Shaping a minibinder against opossum interleukin-1

An isoleucine stands out from a strand of the target, interleukin-1 from opossums (Didelphinae), and both a helix and a strand of the 93-residue starting minibinder lean against it. All structures and binding outcomes here are computed predictions, not measurements.

Target sequence: VSGEQPRQRIVHDMEQQVWVLQGKILIGTPLNENVIPEKILTISCRDDAYVNKDKGNAIYMGVKSNGLALSCVDSGGQATLKLEKKNITDLYNLKKAEKPFVFYLKETGSTATFESAAYPDCFICSSLGGPITLTKGSGKEKNTHFHLEDTH

Starting binder, the first lead: MKELLEKVAEELRKRGIKKVELVREGNRSVIRFYKEDGDYADFSLPTEIMARWSPEDILMLILQLLASGEPENFDFYVEYDEDGNPVVREREQ

Here is the predicted structure of the unmutated complex.
Amino acid sequence: VSGEQPRQRIVHDMEQQVWVLQGKILIGTPLNENVIPEKILTISCRDDAYVNKDKGNAIYMGVKSNGLALSCVDSGGQATLKLEKKNITDLYNLKKAEKPFVFYLKETGSTATFESAAYPDCFICSSLGGPITLTKGSGKEKNTHFHLEDTH
Amino acid sequence: MKELLEKVAEELRKRGIKKVELVREGNRSVIRFYKEDGDYADFSLPTEIMARWSPEDILMLILQLLASGEPENFDFYVEYDEDGNPVVREREQ
């Protein structure tokens, strides 16, 4: 192991929602004292085939509470976010990346976007009280911009 | 919307899901997937969570549930404890 540890963060959308895990589905929900936000883990994707300075840093994303990794797959002809039983440190240790699990993290000012490598121009998005999904577009028509709060 | 609905319908057919219903059981909203053999699988959330979802949100959720695996993986549900925190529960086999 090269020694990189996953970064742990709470993800906030522009509508003051945090992500919570419901089964194998992430849902955006308003933060209050009774909500325990899910911690999202990120770690670098070290496969040079995914270096793209215009799209940000290639990463793998995981859910701390259940050892799940975020991936992008086709479902019904629609690029679809899926949580799979997968350790992101194992993904990190692969010489060749598994493309469905790769996201480009682009941080601009105080916000960040997550673009699917497997489905270019598809971004992680939230809606008010709804599931966390993938949307195709500019990254501004739906809540595709997030604030990342570092935790320990 | 019509295009997304057609995608969902075709995916349901491929998976052998005959019908999907939204039903209410107490303070929970349930998405019920009926299989060809007459059995069904449920995914449920507190009604106040789903009450804000658009039809498009529901359709996208269905696609995510189908992508996540077989109907037995739909036996999770979410409820709030007395402090208002969401809690994931598994349905007993």
């Amino acid at each position: 192991v090269s020694g990189e540890q996953p970064r742990q963060r709470i993800v906030h959308d522009m509508e003051q929602q945090v992500w919570v895990l419901q089964g194998k589905i992430l849902i955006g929900t308003p933060l209050n004292e009774n909500v325990i936000p899910e911690k999202i883990l990120t770690i670098s994707c070290r496969d040079d085939a995914y270096v793209n300075k215009d799209k940000g840093n290639a990463i793998y994303m995981g859910v701390k509470s259940n050892g799940l990794a975020l991936s992008c797959v086709d479902s019904g002809g629609q690029a679809t976010l899926k949580l799979e039983k997968k350790n992101i440190t194992d993904l990190y240790n692969l010489k060749k990346a598994e493309k469905p699990f790769v996201f480009y993290l682009k941080e601009t000012g105080s916000t960040a976007t997550f673009e699917s490598a497997a489905y270019p121009d598809c971004f992680i998005c939230s809606s008010l009280g709804g599931p966390i999904t993938l949307t195709k577009g500019s990254g501004k028509e739906k809540n595709t911009h997030f604030h990342l709060e570092d935790t320990h | 919307m019509k295009e997304l609905l057609e995608k969902v319908a075709e995916e349901l057919r491929k998976r052998g899901i005959k019908k999907v219903e939204l039903v209410r059981e107490g303070n929970r909203s349930v998405i019920r997937f009926y299989k060809e053999d007459g059995d069904y699988a449920d995914f449920s959330l507190p009604t106040e969570i789903m009450a804000r979802w658009s039809p498009e949100d529901i359709l996208m959720l269905i696609l995510q549930l189908l992508a996540s695996g077989e109907p037995e993986n739909f036996d999770f549900y979410v409820e709030y404890d007395e402090d208002g925190n969401p809690v994931v529960r598994e349905r007993e086999q």

Binder Q64, on helix 3, rests against target I25 and T80 and hydrogen-bonds to the I132 backbone, while binder loop residue D83 has no steady partner. Is Q64W+D83F a predicted gain, loss or neutral change for binding? A large loss. The mutant cannot be placed reliably on the target. Tryptophan may be too bulky for the glutamine's space, though the two mutations are not separated.

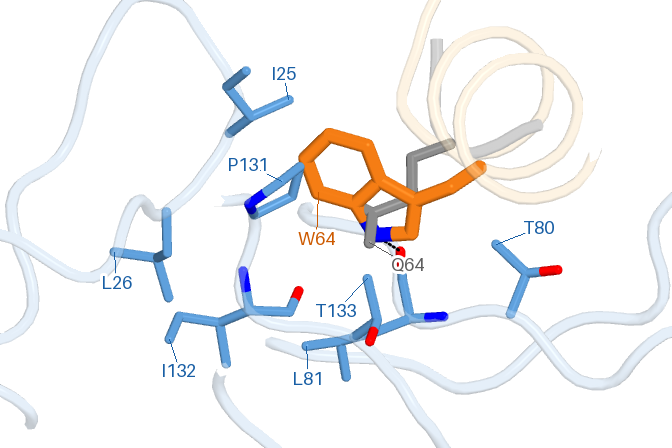
Q64W near target I25, T80 and I132, with the old side chain gray, the new one orange and target residues blue. Here and below, any dashes link polar atoms that lie close in one sampled model; the description keeps to bonds found in a majority of the models.

Binder L63, also on helix 3, lies against target S75 and Q78, and its backbone hydrogen-bonds to S75. Is binding lost with L63F? Yes, predicted binding declines. No dependable arrangement emerges, perhaps because a rigid ring fits this spot less well than leucine.

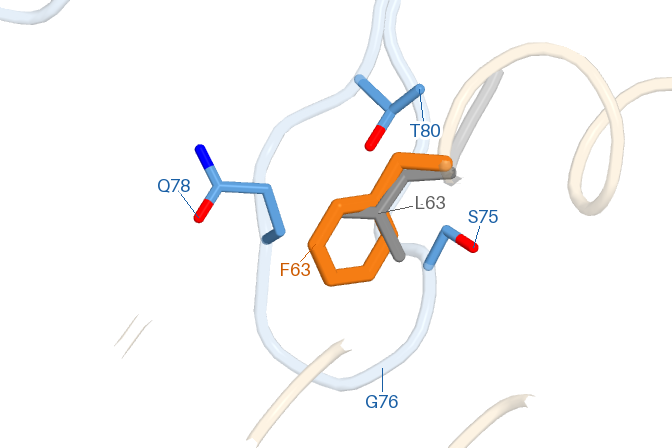
L63F beside target S75, G76, Q78 and T80.

Could you tell me whether L45K, which replaces a strand 3 leucine touching target Q22 and I27, improves affinity? No, predicted affinity drops. The binder's placement becomes uncertain, and a charged amine is probably a poor neighbour for the hydrocarbon of I27.

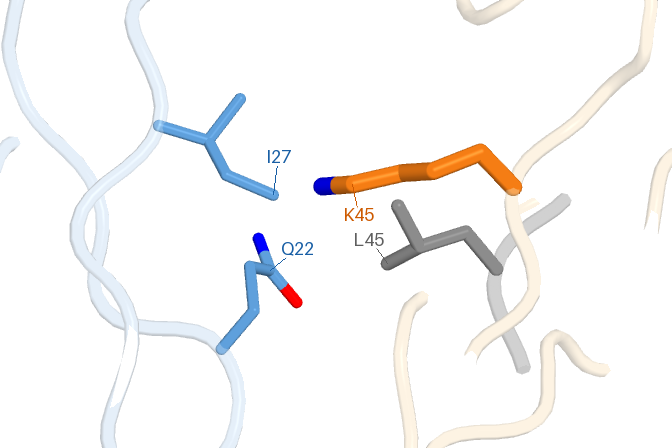
L45K laid onto the earlier design's pose, beside target Q22 and I27.

The backbone of binder A67, on helix 3, hydrogen-bonds to target K82, while binder G84 on strand 5 makes no lasting contact. How should A67E+G84Y be labelled for binding? As a large predicted loss. The complex is left poorly defined. Glutamate may crowd the close approach to the target, or losing glycine may strain the binder's backbone.

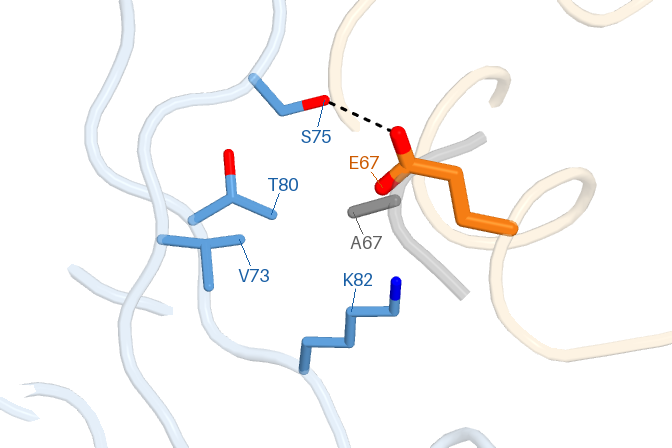
A67E among target V73, S75, T80 and K82.

Is binding lost with N85Q, at a strand 5 position with no steady hold on the target? No, it is predicted to be about the same, and the starting design remains the current lead. The longer amide finds no partner either, and binder F76 leaves target G23 at no evident cost.

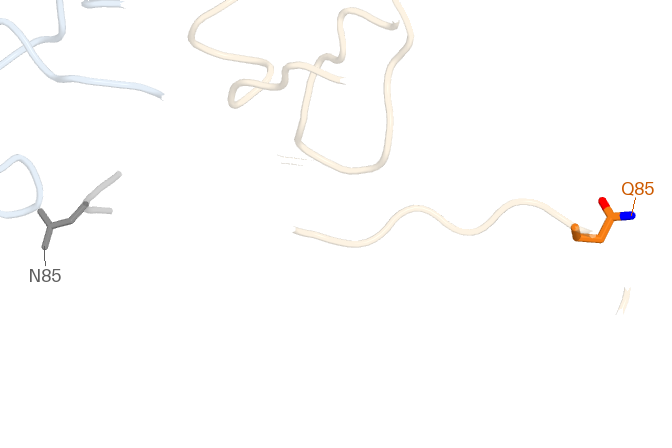
N85Q with the old binder laid onto the new pose and no target residue near enough to draw.

Binder M60 reaches from helix 3 to target Q78 and T133, while binder D83 is unengaged. Would you tell me whether M60A+D83L improves affinity? Yes, predicted affinity improves greatly, and this mutant becomes the current lead. A60 keeps the T133 contact, and L83 meets target N34. The binder shifts, bringing its V87 and V88 onto target Q22 and I25, while its K7 gives up packing against target G76 and G77 and its bond to Q78. A smaller residue at 60 may let strand 5 settle onto the target, but neither mutation can take sole credit.

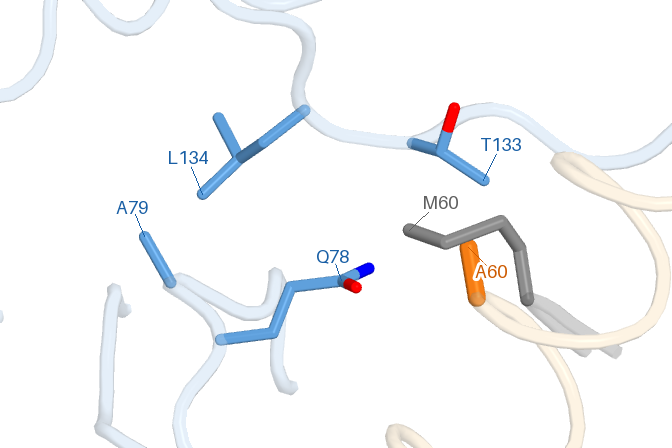
M60A beside target Q78 and T133.

In the current lead, binder L63 still sits against target S75 and Q78. Is L63E a gain, a loss or neutral? A large loss in predicted binding. The mutant has no convincing position on the target. Since phenylalanine also fares poorly, the site seems to favor a nonpolar side chain of moderate size, despite its polar residues.

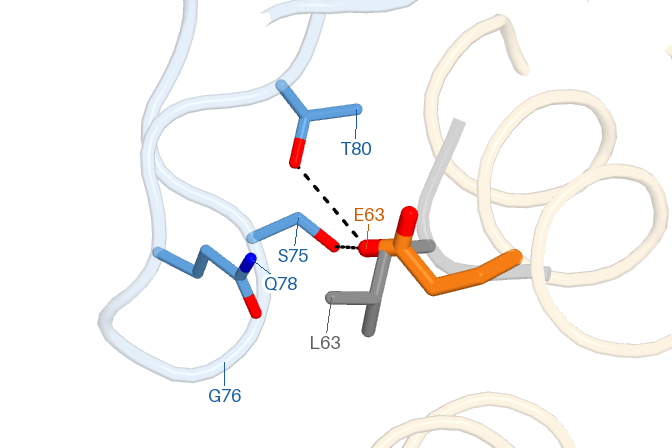
L63E beside target S75, Q78 and T80.

Binder E11 on helix 1 touches target G76, binder Q64 now touches target I25 and L81, and binder P86 on strand 5 grazes target Q22, I27 and G129. Does binding suffer with E11L+Q64V+P86D? Yes, predicted binding declines sharply. No trustworthy complex results. Valine lacks glutamine's reach and suits helices less well, but either accompanying mutation could contribute.

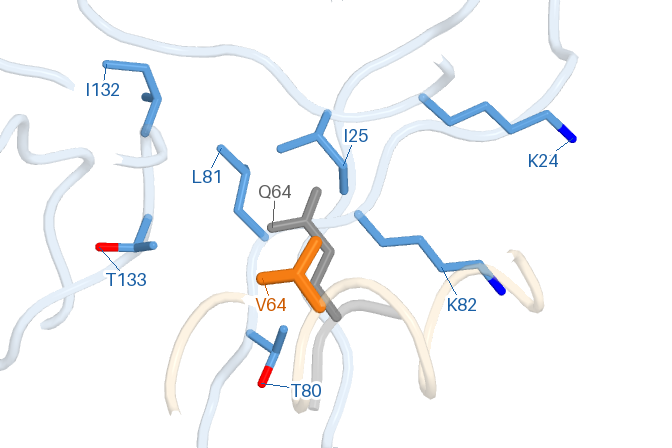
Q64V near target I25, T80, L81 and I132.

Binder D57, on helix 3, hydrogen-bonds to target S127 and rests on P131. May I ask whether D57H improves affinity? No, predicted affinity drops steeply. The docking becomes unreliable. A compact carboxylate is a good acceptor for a serine hydroxyl, and histidine's ring probably cannot reproduce that geometry.

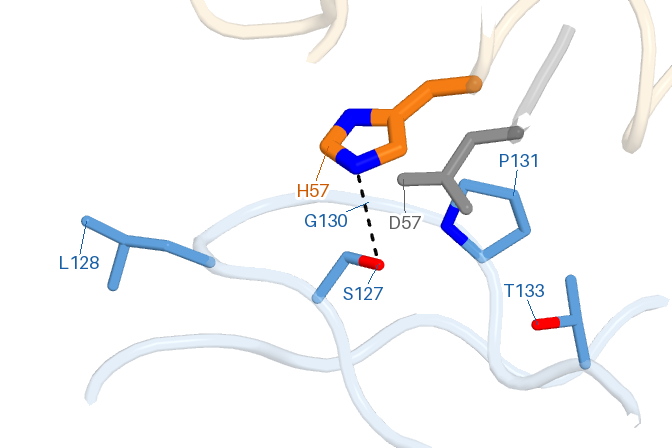
D57H beside target S127, G130 and P131.

Binder L61 on helix 3 presses on target I25, and binder L83 on target N34. Does L61F+L83Q count as gain, loss or neutral? Loss, and by prediction a large one. With no secure placement to inspect, crowding of I25 by the new ring is a plausible cause, although L83Q may share the cost.

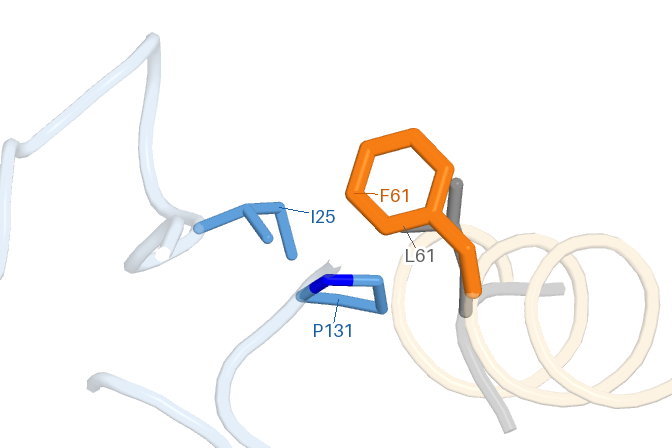
L61F beside target I25 and P131.

Is binding lost with Q64L alone, replacing the glutamine against target I25 and L81? Yes, modelled binding falls a long way. The binder again lacks a clear position. Leucine is close in size and comfortable in helices, so glutamine's polar tip or unbranched stem seems to matter even among hydrophobic neighbours.

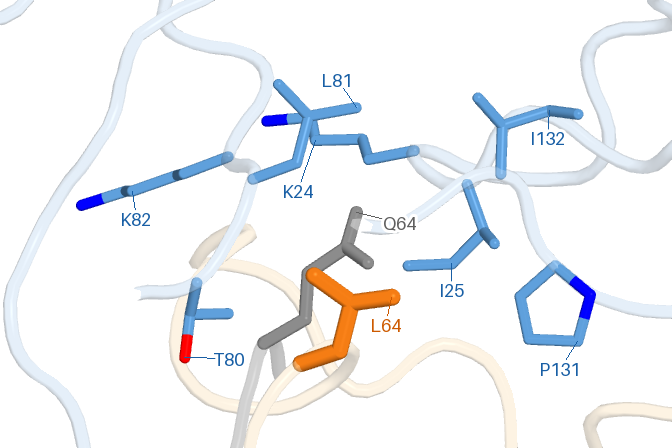
Q64L near target I25, L81 and I132.

Binder loop residue W53 covers target G129, G130 and P131 and hydrogen-bonds to the G129 backbone. Binder D57 bonds to target S127, and binder D81, on strand 4, to target Q22. Could you say whether W53F+D57K+D81T improves affinity? No, predicted affinity drops greatly. F53 covers the same loop without the hydrogen bond, K57 touches S127 but bonds to the target L128 backbone instead, and T81 has no steady partner. The binder shifts, its Q64 bonding to the target I132 backbone while its F76, L83 and V87 leave target K24, N34 and Q22. The lost hydrogen bonds probably contribute, in unknown shares.

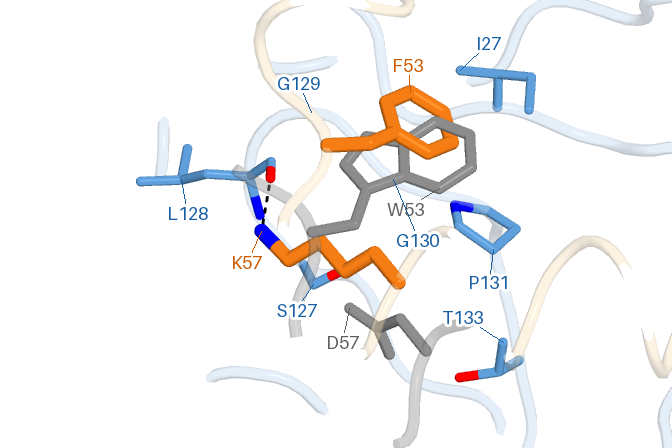
W53F and D57K beside target I27 and the loop from S127 to P131.

What label fits A67Y, at the alanine whose backbone bonds to target K82: gain, loss or neutral? A large predicted loss. The mutant cannot be docked with confidence. Tyrosine has the same backbone, so the likely trouble is side-chain bulk, which also fits the mutant carrying A67E.

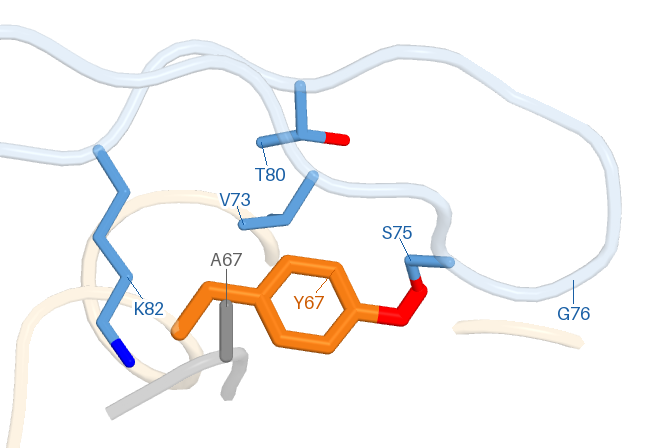
A67Y among target V73, S75, T80 and K82.

In the current lead, binder N85 just brushes target Q22, T29 and V35. Is binding lost with N85I? No, it is predicted to strengthen, and this mutant becomes the current lead. I85 sits against Q22 and T29. Isoleucine favors strands and offers a compact nonpolar surface, which may explain the gain. The neutral N85Q came before the binder shifted, so it is not a direct comparison.

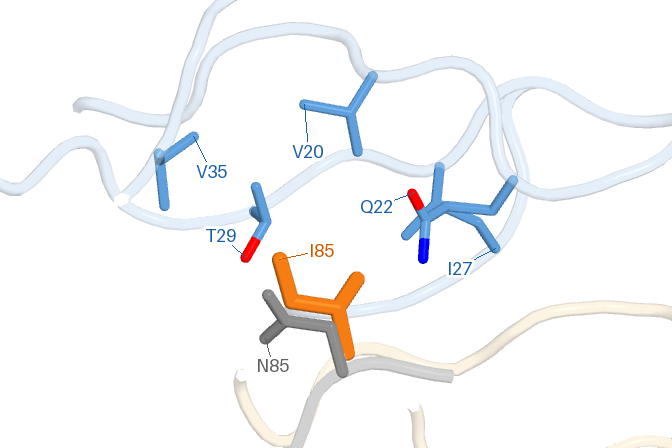
N85I beside target Q22, T29 and V35.

Binder E11 touches target G76, and binder Q64 target L81. Binder V88, on strand 5, pairs backbone to backbone with target Q22 and leans on I25. I'd be obliged to know whether E11L+Q64R+V88G improves affinity. Does it? No, expected affinity drops sharply. No reliable complex remains. Arginine may be too long, and glycine removes a packing side chain and may loosen the strand, but the effects cannot be separated.

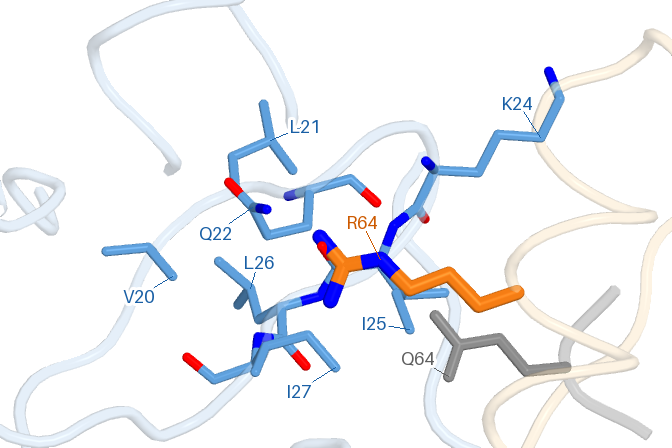
Q64R laid onto the earlier design's pose, near target Q22, K24 and I25.

Is L83N, at the loop leucine touching target N34, a gain, a loss or neutral? Neutral for predicted binding, so the current lead keeps leucine. N83 hydrogen-bonds to the N34 backbone, apparently an even trade for the packing it replaces.

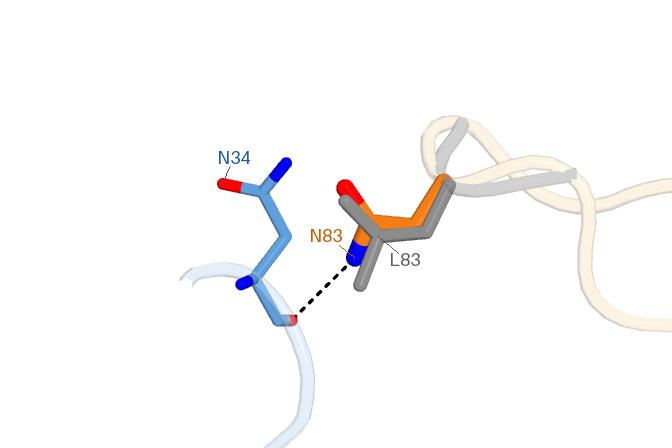
L83N beside target N34.

Binder E11 lies against target G76, binder F33 on strand 2 has no steady target contact, and binder L66 on helix 3 skims target S75. Is binding lost with E11N+F33L+L66Y? No, predicted binding improves, making this the current lead. N11 still meets G76, L33 stays unengaged and Y66 only skims S75, while binder L65 and F76 leave target K24. These contacts do not explain the gain, and no single mutation can be credited.

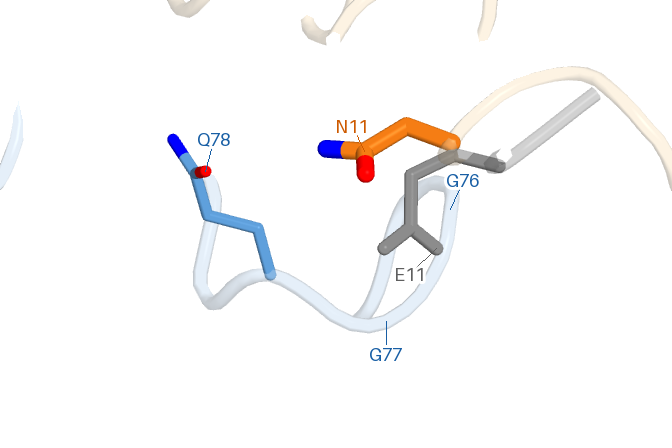
E11N beside target G76, G77 and Q78.

Binder D57 holds target S127 and P131, and binder E90 on strand 5 forms a salt bridge with target K24. Would you tell me whether D57E+E90I improves affinity? No, predicted affinity drops greatly. E57 keeps the S127 bond but leaves P131, and I90 exchanges the salt bridge for packing and a backbone hydrogen bond with target Q22. The binder shifts: its L61 reaches target P131 and its Q64 and L65 reach target I25, but its W53 leaves target I27, and its A67 and D81 lose their bonds to target K82 and Q22. The longer acid, the missing charge pair or both may be responsible.

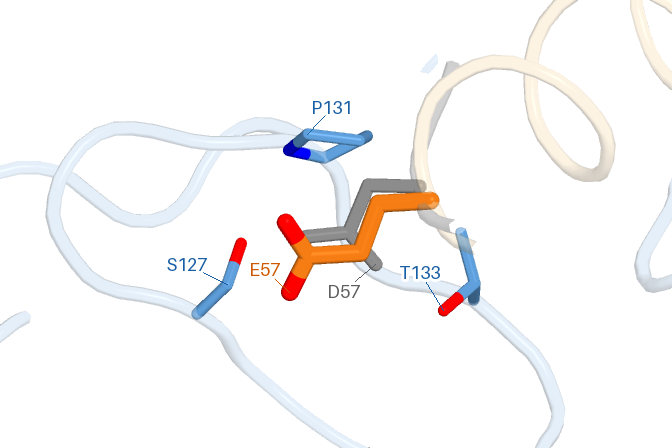
D57E beside target S127, P131 and T133.

The best design overall carries E11N+F33L+M60A+L66Y+D83L+N85I. It is predicted to bind far better than the start, with a confidently modelled interface.

Final binder: MKELLEKVAENLRKRGIKKVELVREGNRSVIRLYKEDGDYADFSLPTEIMARWSPEDILALILQLYASGEPENFDFYVEYDELGIPVVREREQ

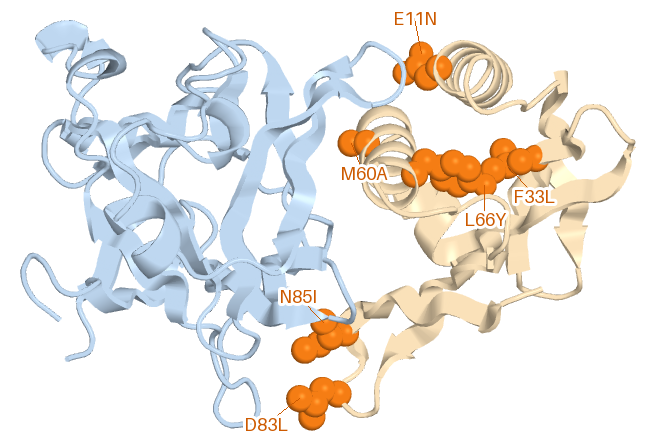
The whole final complex, with the target pale blue, the binder pale orange and side chains that differ from the start as orange spheres.

What does this target want from a binder? Along helix 3, the predictions favor a short acid at 57 for target S127 and P131, leucine at 63 against target S75 and Q78, glutamine at 64 by target L81, and a small alanine at 67, whose backbone meets target K82. Alanine at 60 against target T133, leucine at 61 on target I25 and tryptophan at loop position 53 over target G129 to P131 also appear favored, though only combined mutations support them.

On strand 5, the predictions favor isoleucine at 85 against target Q22 and T29. In the final model, binder D81, P86, V87 and V88 also gather around Q22, and binder E90 pairs with target K24. Binder position 83 accepts leucine or asparagine beside target N34. The predictions argue against bulk at binder position 67, a ring or an acid at 63, histidine at 57 and lysine at 45, and every mutant that replaces Q64 or D57 fares far worse.